Nanobody design against an HPF/RaiA family protein

The target is an HPF/RaiA family ribosome-associated protein from unclassified Betaproteobacteria.

Target sequence: MDRETLEGRIQLELAQLQARFPQVSACRSTLDEWQEDGNSRYALRLDIRWPQHQTLVSGDAKDNPLGALRAALEAAERQLQQEPGVKRGKP

Starting nanobody, numbered sequentially along the chain: QVQLVETGGGSVQAGDSLTLSCAASERIDSNYVVGWYRQVPGKEREPVAALLIGSGITNYADSVEGRFTISRDNAKNTMYLRMSSLKPEDTAVYYCAAIRLRGGEVGPLYWGQGTQVTVSS

Folding the sequences together gives this model.
């Protein structure tokens, strides 16, 4: 998967996250890639911001950057769902 | 400020096809993600399909992949959801959404008013 396609996938998924949690005001991502025992390893970190709140999560995966993205998004969703007063998917 | 208007909903039978349209009041340029979401009464609104305008990258919910197609006509500033092989569980209010990206951040979120799709077995 080329870098431009991966970056676009990350942006698309972050936009969908905001659609589910409209109080989110910003979401930035950082993707780290390194070699581990001859295999590619990926970690995606998410910095998710609300008014007066910041949620930092990460996910990692072997050989699959989309797996790291999925893990990070699941962690983000779990934390956002635990917040009192969170409104989801409303216009 | 972007206004979105969905059309094309209705009642159909299982196995039928239906195409939803979403017209935008202002130009939706390469800095947007557009998408379709659906909601069944008593449940949370769920993503169905999304399109990153600039790159053409798409995403689909597992339950609709292979049956639904999101697309866009830039000249008409209109987004579409072509639904085929419809099932009763596809019954929902379908919402069009647009999200403006700003320098790698997500930004303003705009929703349409929704259009009802009912699939009878």
């Amino acid at each position: 998967m080329d870098r431009e396609t991966l970056e676009g996938r990350i942006q698309l998924e972050l936009a969908q996250l905001q659609a589910r949690f409209p109080q989110v005001s910003a979401c930035r991502s950082t993707l780290d890639e390194w070699q581990e025992d001859g295999n590619s390893r990926y970690a995606l970190r998410l910095d998710i911001r609300w008014p007066q709140h910041q949620t930092l999560v990460s996910g990692d995966a072997k050989d699959n950057p989309l797996g790291a993205l999925r893990a990070a998004l699941e962690a983000a969703e779990r934390q956002l769902q635990q917040e009192p007063g969170v409104k989801r998917g409303k216009p | 400020q972007v206004q979105l208007v969905e059309t094309g909903g209705g009642s159909v039978q299982a196995g039928d096809s239906l195409t939803l349209s979403c017209a935008a009041s202002e130009r939706i340029d390469s800095n947007y993600v557009v998408g379709w979401y659906r909601q069944v009464p008593g449940k949370e609104r769920e993503p169905v399909a999304a399109l990153l305008i600039g790159s053409g990258i798409t995403n689909y919910a597992d339950s609709v992949e292979g049956r639904f197609t999101i697309s866009r006509d830039n000249a008409k500033n209109t987004m579409y959801l072509r639904m085929s092989s419809l099932k009763p569980e596809d019954t929902a209010v379908y919402y069009c959404a647009a999200i403006r990206l700003r320098g790698g951040e997500v930004g303003p979120l705009y929703w349409g008013q929704g259009t009802q799709v009912t699939v009878s077995s």

All structures and binding outcomes described here come from computer prediction, and none has been measured.

1. The prediction is that L109D greatly weakens binding relative to the starting design, our first reference. In the reference, the binder's Leu109, in CDR3, rests on Ala19 of a target helix. With aspartate there, the model cannot place the binder reliably. Alanine offers only a methyl group, so a carboxylate beside it would probably give up water and gain no partner in return.

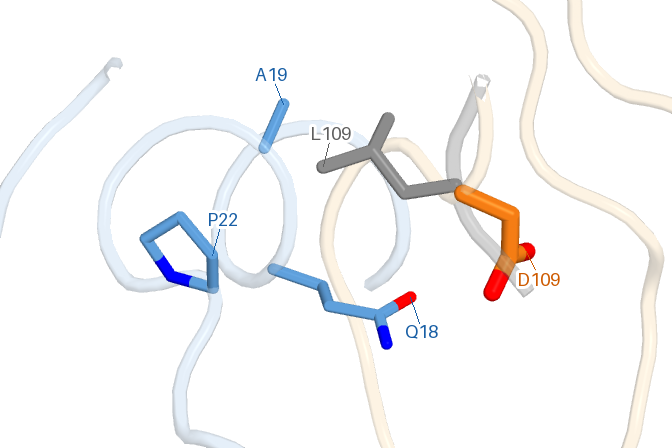
L109D, overlaid on the reference structure near target Gln18, Ala19 and Pro22, with the old side chain gray, the new one orange and target residues blue. The close-ups each come from a single predicted structure, whose polar contacts are dashed; a bond that most other predictions lack is treated as absent in the text.

2. With I57H introduced, the predicted affinity for the target falls sharply. The binder's Ile57, in CDR2, lies along the target helix at Thr5, Gly8 and Arg9, whereas the histidine design has no dependable binding geometry. A flat, polar ring may be a poor substitute for a branched hydrocarbon on this surface. We keep isoleucine.

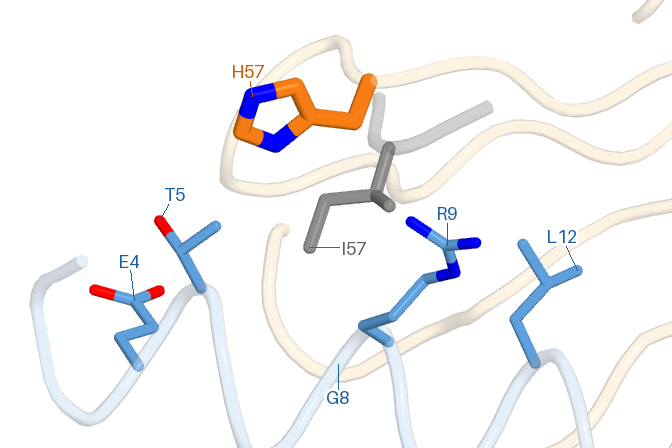
I57H beside target Glu4, Thr5, Gly8, Arg9 and Leu12.

3. The modelled interaction between the target and the E105Q variant is essentially unaffected. Glu105, in the binder's CDR3, leans on Arg28 of a target strand and forms a salt bridge with it. Glutamine, similar in size but neutral, gives up both contacts and only grazes target Ala26. We infer that this ion pair is worth little, as is common where water competes for the charges. The reference stands.

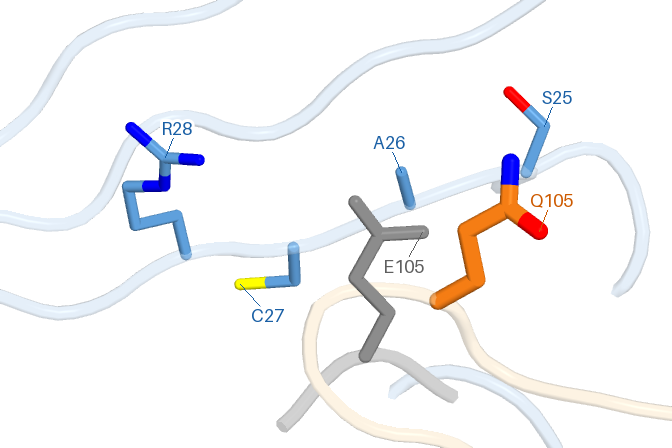
E105Q with target Ser25, Ala26, Cys27 and Arg28.

4. We expect from the model that L52E weakens binding severely. Leu52, in the binder's CDR2, covers target Gly8, and the glutamate design finds no convincing way to dock. Glycine has no side chain, so it leaves a shallow hollow on the helix that a nonpolar group can fill. A charge pressed into that hollow would probably go uncompensated, and the change is dropped.

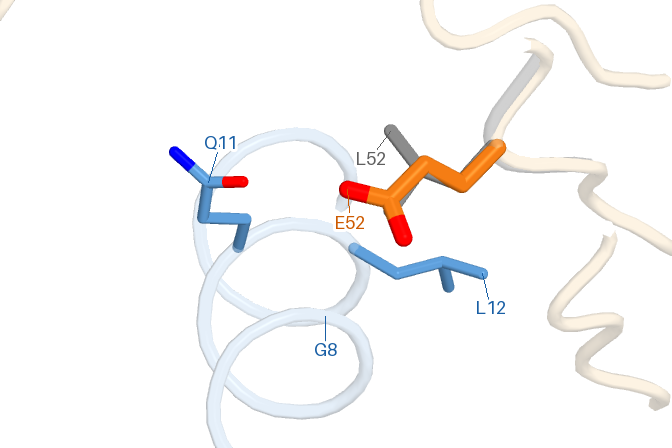
L52E, overlaid on the reference structure near target Gly8, Gln11 and Leu12.

5. With I99S in place, the computed affinity rises. Ile99, in the binder's CDR3, touches target Ala15, while the smaller serine makes no lasting contact. The rest of the interface shifts: binder Pro47 gains target Gln16, Leu52 gains target Leu12, and Glu105 gains target Ala26. Meanwhile binder Ala50 leaves target Leu12 and Gln16, and binder Ile57 leaves target Gly8. Removing bulk may let the binder settle differently on the helix, so a residue can matter through its neighbors. This design becomes the reference.

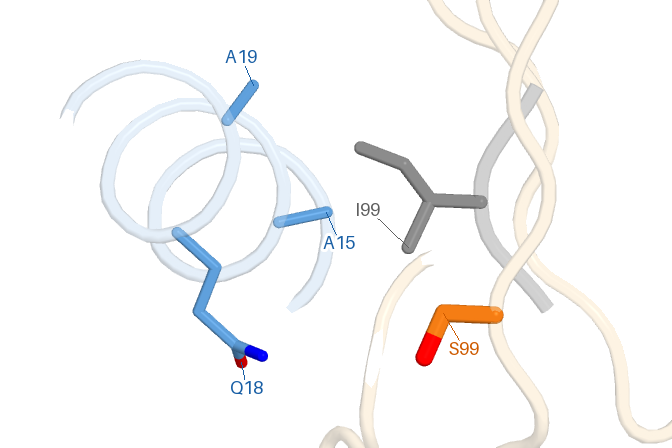
I99S near target Ala15, Gln18 and Ala19.

6. The predicted interaction with the target benefits from V33I. Val33, in the binder's CDR1, reaches only target Ala15, but isoleucine, one carbon larger, also reaches Gln11 and Leu12. The binder gains backbone hydrogen bonds from Gly103 to target Arg28 and from Val106 to target Gln18, although Val106 no longer packs against that glutamine and Leu52 releases target Leu12. The extra carbon plausibly fills space along the helix while preserving valine's branched shape. V33I joins I99S in the reference.

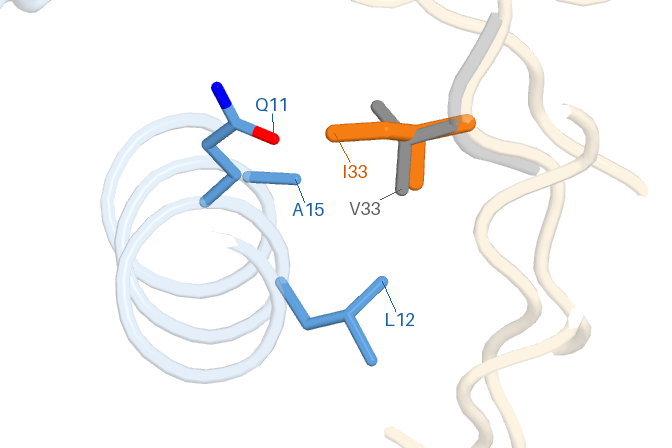
V33I against target Gln11, Leu12 and Ala15.

7. The prediction is that L52M weakens binding. The binder's methionine keeps leucine's contact with target Gly8 and extends to Gln11 and Leu12. Binder Tyr37 picks up target Gln16, but binder Ile33 loses target Leu12. Touching more of the target does not guarantee a better fit: the longer, more flexible chain may compete with Ile33 for the same surface. Leucine stays.

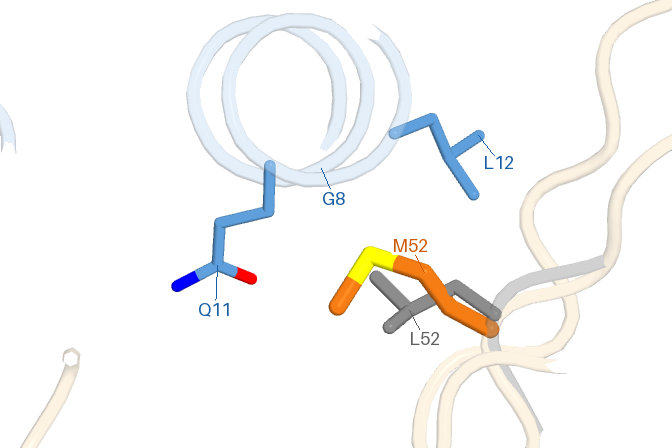
L52M with target Gly8, Gln11 and Leu12.

8. With G104L and V106Y introduced together, the modelled affinity drops steeply. Both lie in the binder's CDR3. In the reference, Gly104 brushes target Gln11 and Cys27. Val106 nestles against target Gln11, Leu14 and Ala15, hydrogen bonds through its backbone to Gln18, and pairs backbone to backbone with Cys27. The variant has no trustworthy bound structure. Added bulk may crowd the junction of helix and strand, but we cannot tell which change is responsible, and neither is kept.

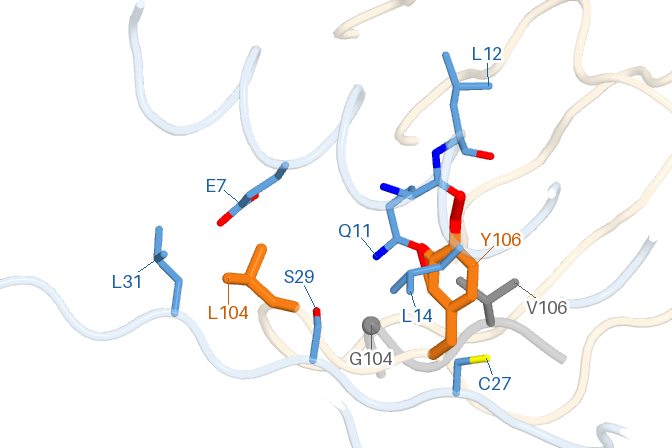
V106Y and G104L among target Glu7, Gln11, Leu12, Leu14, Cys27, Ser29 and Leu31.

9. The computed interaction between the target and the variant carrying L52M and G103Q suffers. Binder Met52 touches target Gln11 as well as Gly8. Gln103, in CDR3, keeps the hydrogen bond that glycine makes to target Arg28, which is reasonable because that bond uses the binder's backbone. L52M alone is also unfavorable, so it could account for the result, and there is no sign that G103Q rescues it. The reference is unchanged.

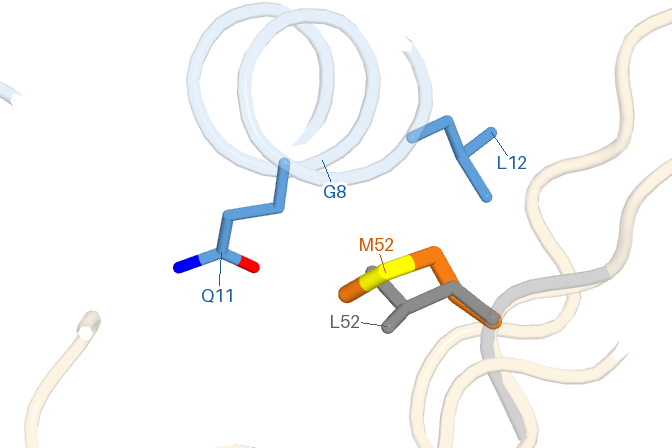
L52M in this design, next to target Gly8, Gln11 and Leu12.

10. Our prediction is that V106L weakens binding. The binder's leucine retains target Leu14 and Ala15 and the backbone pairing with Cys27, but loses valine's contact with Gln11 and its hydrogen bond to Gln18. Both residues are hydrophobic, so shape is the likely issue. Valine is shorter and branches next to the backbone, which may suit this tight site and the strand-like pairing. We keep it.

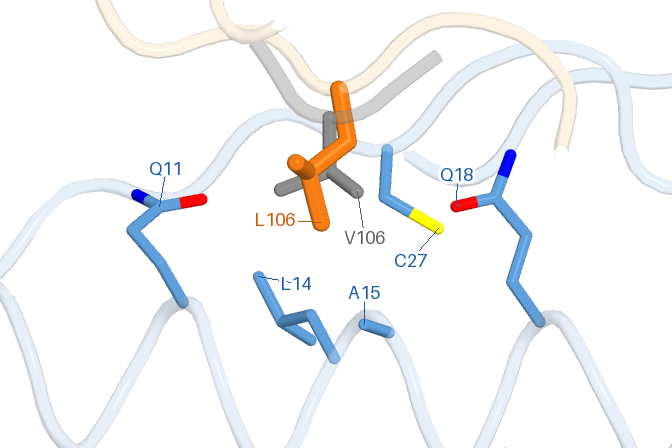
V106L among target Gln11, Leu14, Ala15, Gln18 and Cys27.

11. With V106S and P108L introduced, the expected affinity falls a long way. In the reference, binder Val106 sits between the target's helix and strand, and Pro108, further along CDR3, rests on target Ser25. The variant cannot be positioned with any certainty. Serine removes nonpolar surface, and losing proline may loosen the loop. Either could do the damage, and both are discarded.

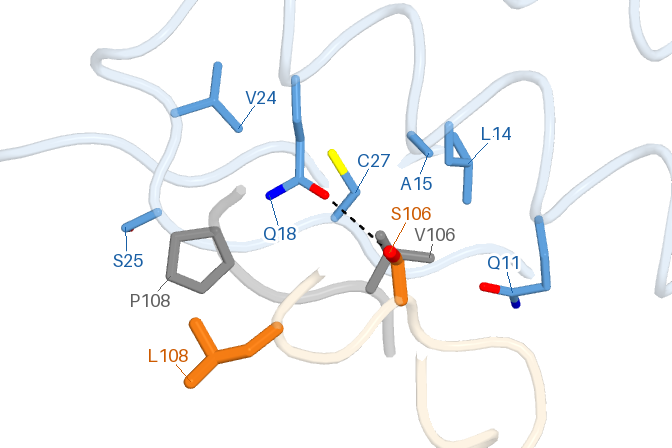
V106S and P108L with target Gln11, Leu14, Ala15, Gln18, Val24, Ser25 and Cys27.

12. The predicted interaction between the target and the L109K variant suffers heavily. Binder Leu109 now lies against both Gln18 and Ala19 of the target, and with lysine no clear binding mode emerges. Recall that aspartate fares similarly in design 1. Since both signs of charge are penalized, the simplest inference is that this patch needs a nonpolar cover. Leu109 remains.

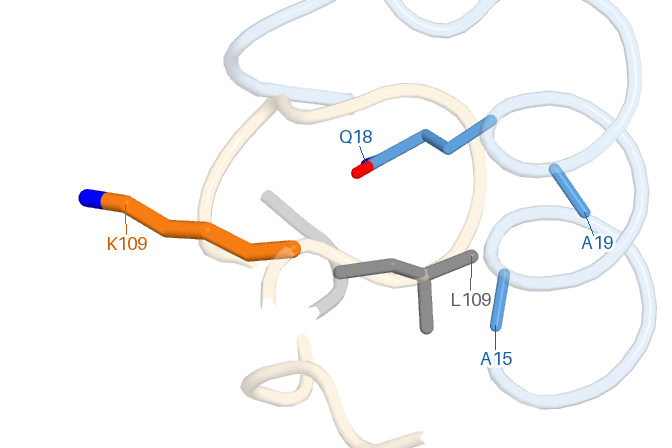
L109K, overlaid on the reference structure near target Ala15, Gln18 and Ala19.

13. The model suggests that T58G leaves binding about the same. Thr58, in the binder's CDR2, only skims target Arg9 and Leu12, and glycine skims Leu12 alone. Nearby, binder Leu52 gains target Leu12 as binder Ile33 loses it, and binder Ile57 regains target Gly8. The threonine side chain appears to contribute little, but removing it brings no clear advantage, so the reference stands.

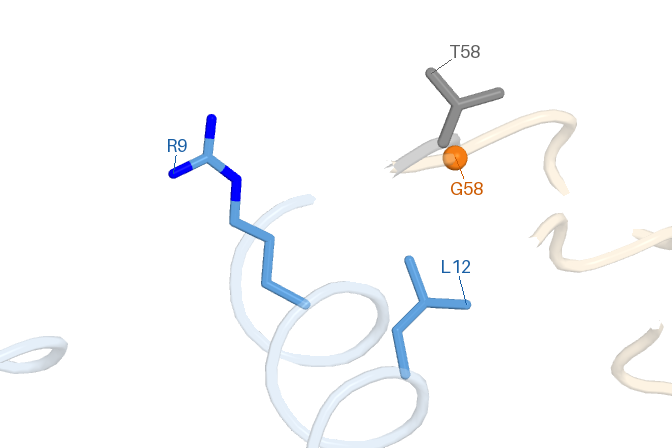
T58G near target Arg9 and Leu12.

14. With L101V introduced, the computed affinity holds steady. At this CDR3 position, leucine and valine both lean on target Gln11. Binder Leu52 also picks up target Leu12, and binder Ile57 picks up target Gly8, without evident benefit. A somewhat shorter hydrocarbon apparently serves as well here. The reference keeps Leu101.

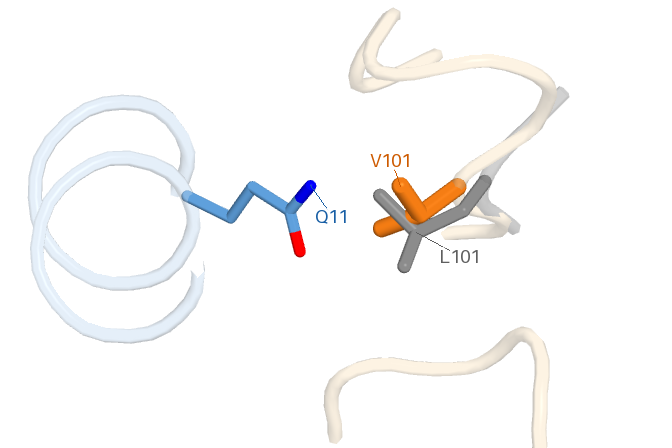
L101V beside target Gln11.

15. The modelled interaction with the target suffers greatly in the variant combining I57K and V106S. In the reference, binder Ile57 touches target Thr5, while binder Val106 engages both helix and strand. The variant yields no credible complex. Lysine would bring a positive charge near target Arg9, and serine would leave target Leu14 and Ala15 poorly covered. V106S also appears in design 11, which makes it a suspect, but it is never tested alone. Neither change is retained.

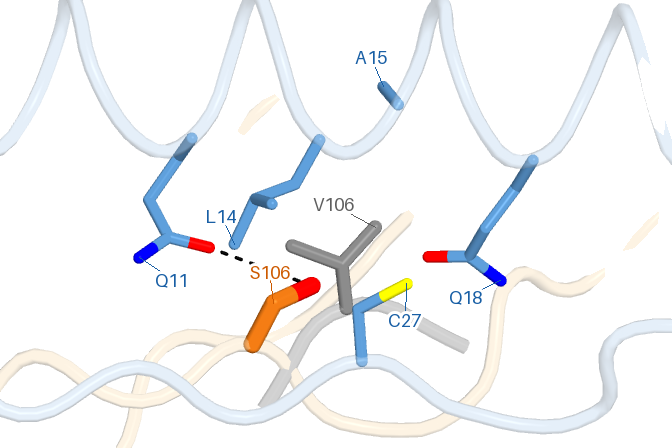
V106S among target Gln11, Leu14, Ala15, Gln18 and Cys27.

16. The prediction is that I57L and E105W together strengthen binding. Binder residue 57 trades target Thr5 for Gly8, Arg9 and Leu12. Binder Trp105 keeps glutamate's contacts with target Ala26 and Arg28 and spreads onto Cys27, Asp47 and Arg49. The salt bridge to target Arg28 disappears, as does binder Gly103's hydrogen bond to it. A broad indole ring can lie across strands and against arginine side chains, and design 3 suggests that the salt bridge is expendable. Both changes look plausible, and we cannot divide the credit. Both enter the reference.

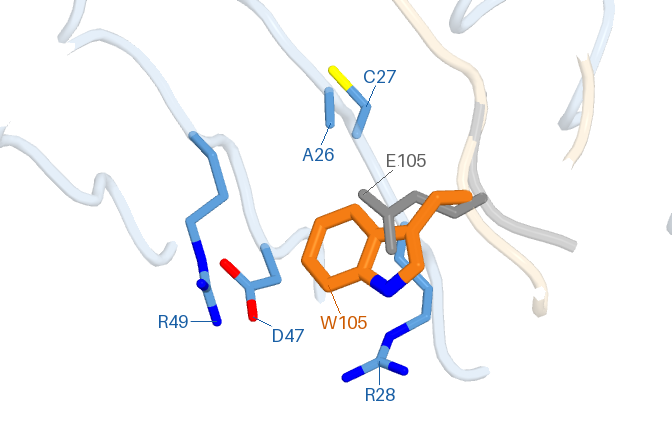
E105W with target Ala26, Cys27, Arg28, Asp47 and Arg49.

17. With G103R introduced, the predicted affinity hardly moves. The binder's glycine now makes only glancing contact with target Arg28, and the same is true of arginine. That so large a charged residue is tolerated suggests that its side chain points into solvent. The change is not adopted.

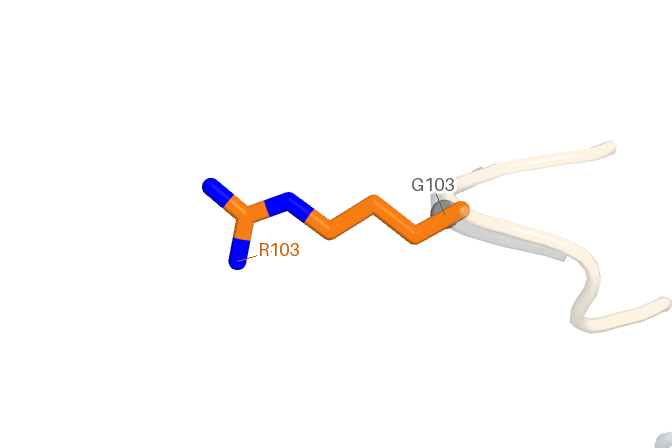
Close-up of G103R, with no target residue near enough to be drawn.

18. The computed interaction between the target and the N59S variant is largely unaffected. Asn59, in the binder's CDR2, hydrogen bonds to target Glu13 and Gln16 in the starting design, but in the present reference it merely brushes these, Arg9 and Leu12. Serine keeps the light contacts except for Glu13, and binder Pro108 loses target Ser25. There seems to be little left for this side chain to lose. The reference stands.

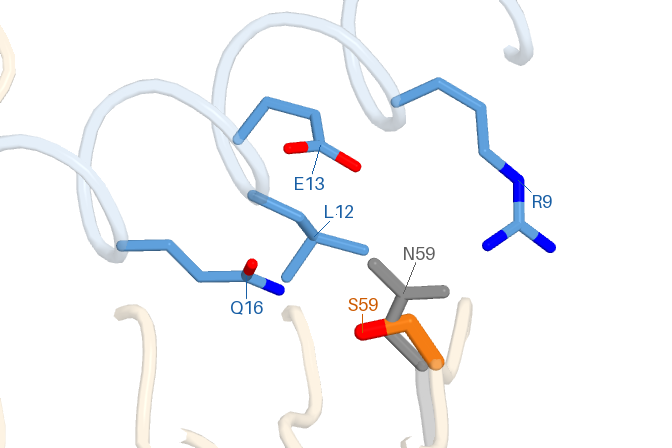
N59S near target Arg9, Leu12, Glu13 and Gln16.

19. We expect from the model that L52F with L101T weakens binding. Binder Phe52 extends from target Gly8 to Gln11 and Leu12, while binder Leu57 loses target Leu12. Binder Thr101 fails to hold leucine's contact with target Gln11. The ring may crowd its neighbor, as methionine seems to in design 7, and threonine is more polar than the tolerated valine. These effects are not separated, and neither change is kept.

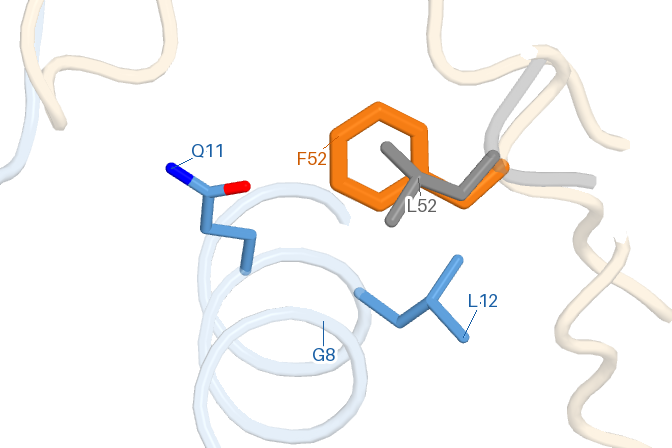
L52F against target Gly8, Gln11 and Leu12.

The best design overall is design 16, which carries V33I, I57L, I99S and E105W. It is predicted to bind far better than the starting nanobody, with moderate confidence in the modelled interface.

Final sequence: QVQLVETGGGSVQAGDSLTLSCAASERIDSNYIVGWYRQVPGKEREPVAALLIGSGLTNYADSVEGRFTISRDNAKNTMYLRMSSLKPEDTAVYYCAASRLRGGWVGPLYWGQGTQVTVSS

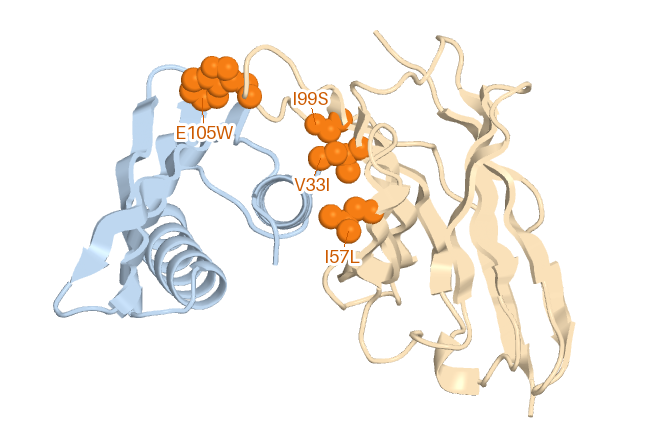
The final complex, with the target pale blue, the binder pale orange and the side chains that differ from the start shown as orange spheres.

For this target, the predictions favor well-fitted nonpolar side chains along the helix from Gly8 to Ala19. On the binder, that means isoleucine at 33 over target Gln11, Leu12 and Ala15, leucine at 52 over target Gly8, leucine or valine at 101 beside target Gln11, and leucine at 109 over target Gln18 and Ala19. Binder Val106 links the helix to the neighboring strand through compact packing and backbone hydrogen bonds. Leucine at 57 and tryptophan at 105 are favored as a pair, the ring lying across the target's strands, and serine is preferred to isoleucine at 99.

The binder's framework residues Tyr37, Glu44, Pro47 and Trp111 also contact the target, but their importance is untested. Binder positions 58, 59 and 103 tolerate the single changes tried, and the salt bridge from 105 appears dispensable. The predictions argue against charge at binder positions 52 and 109, histidine at 57, and side chains larger than leucine at 52 or valine at 106.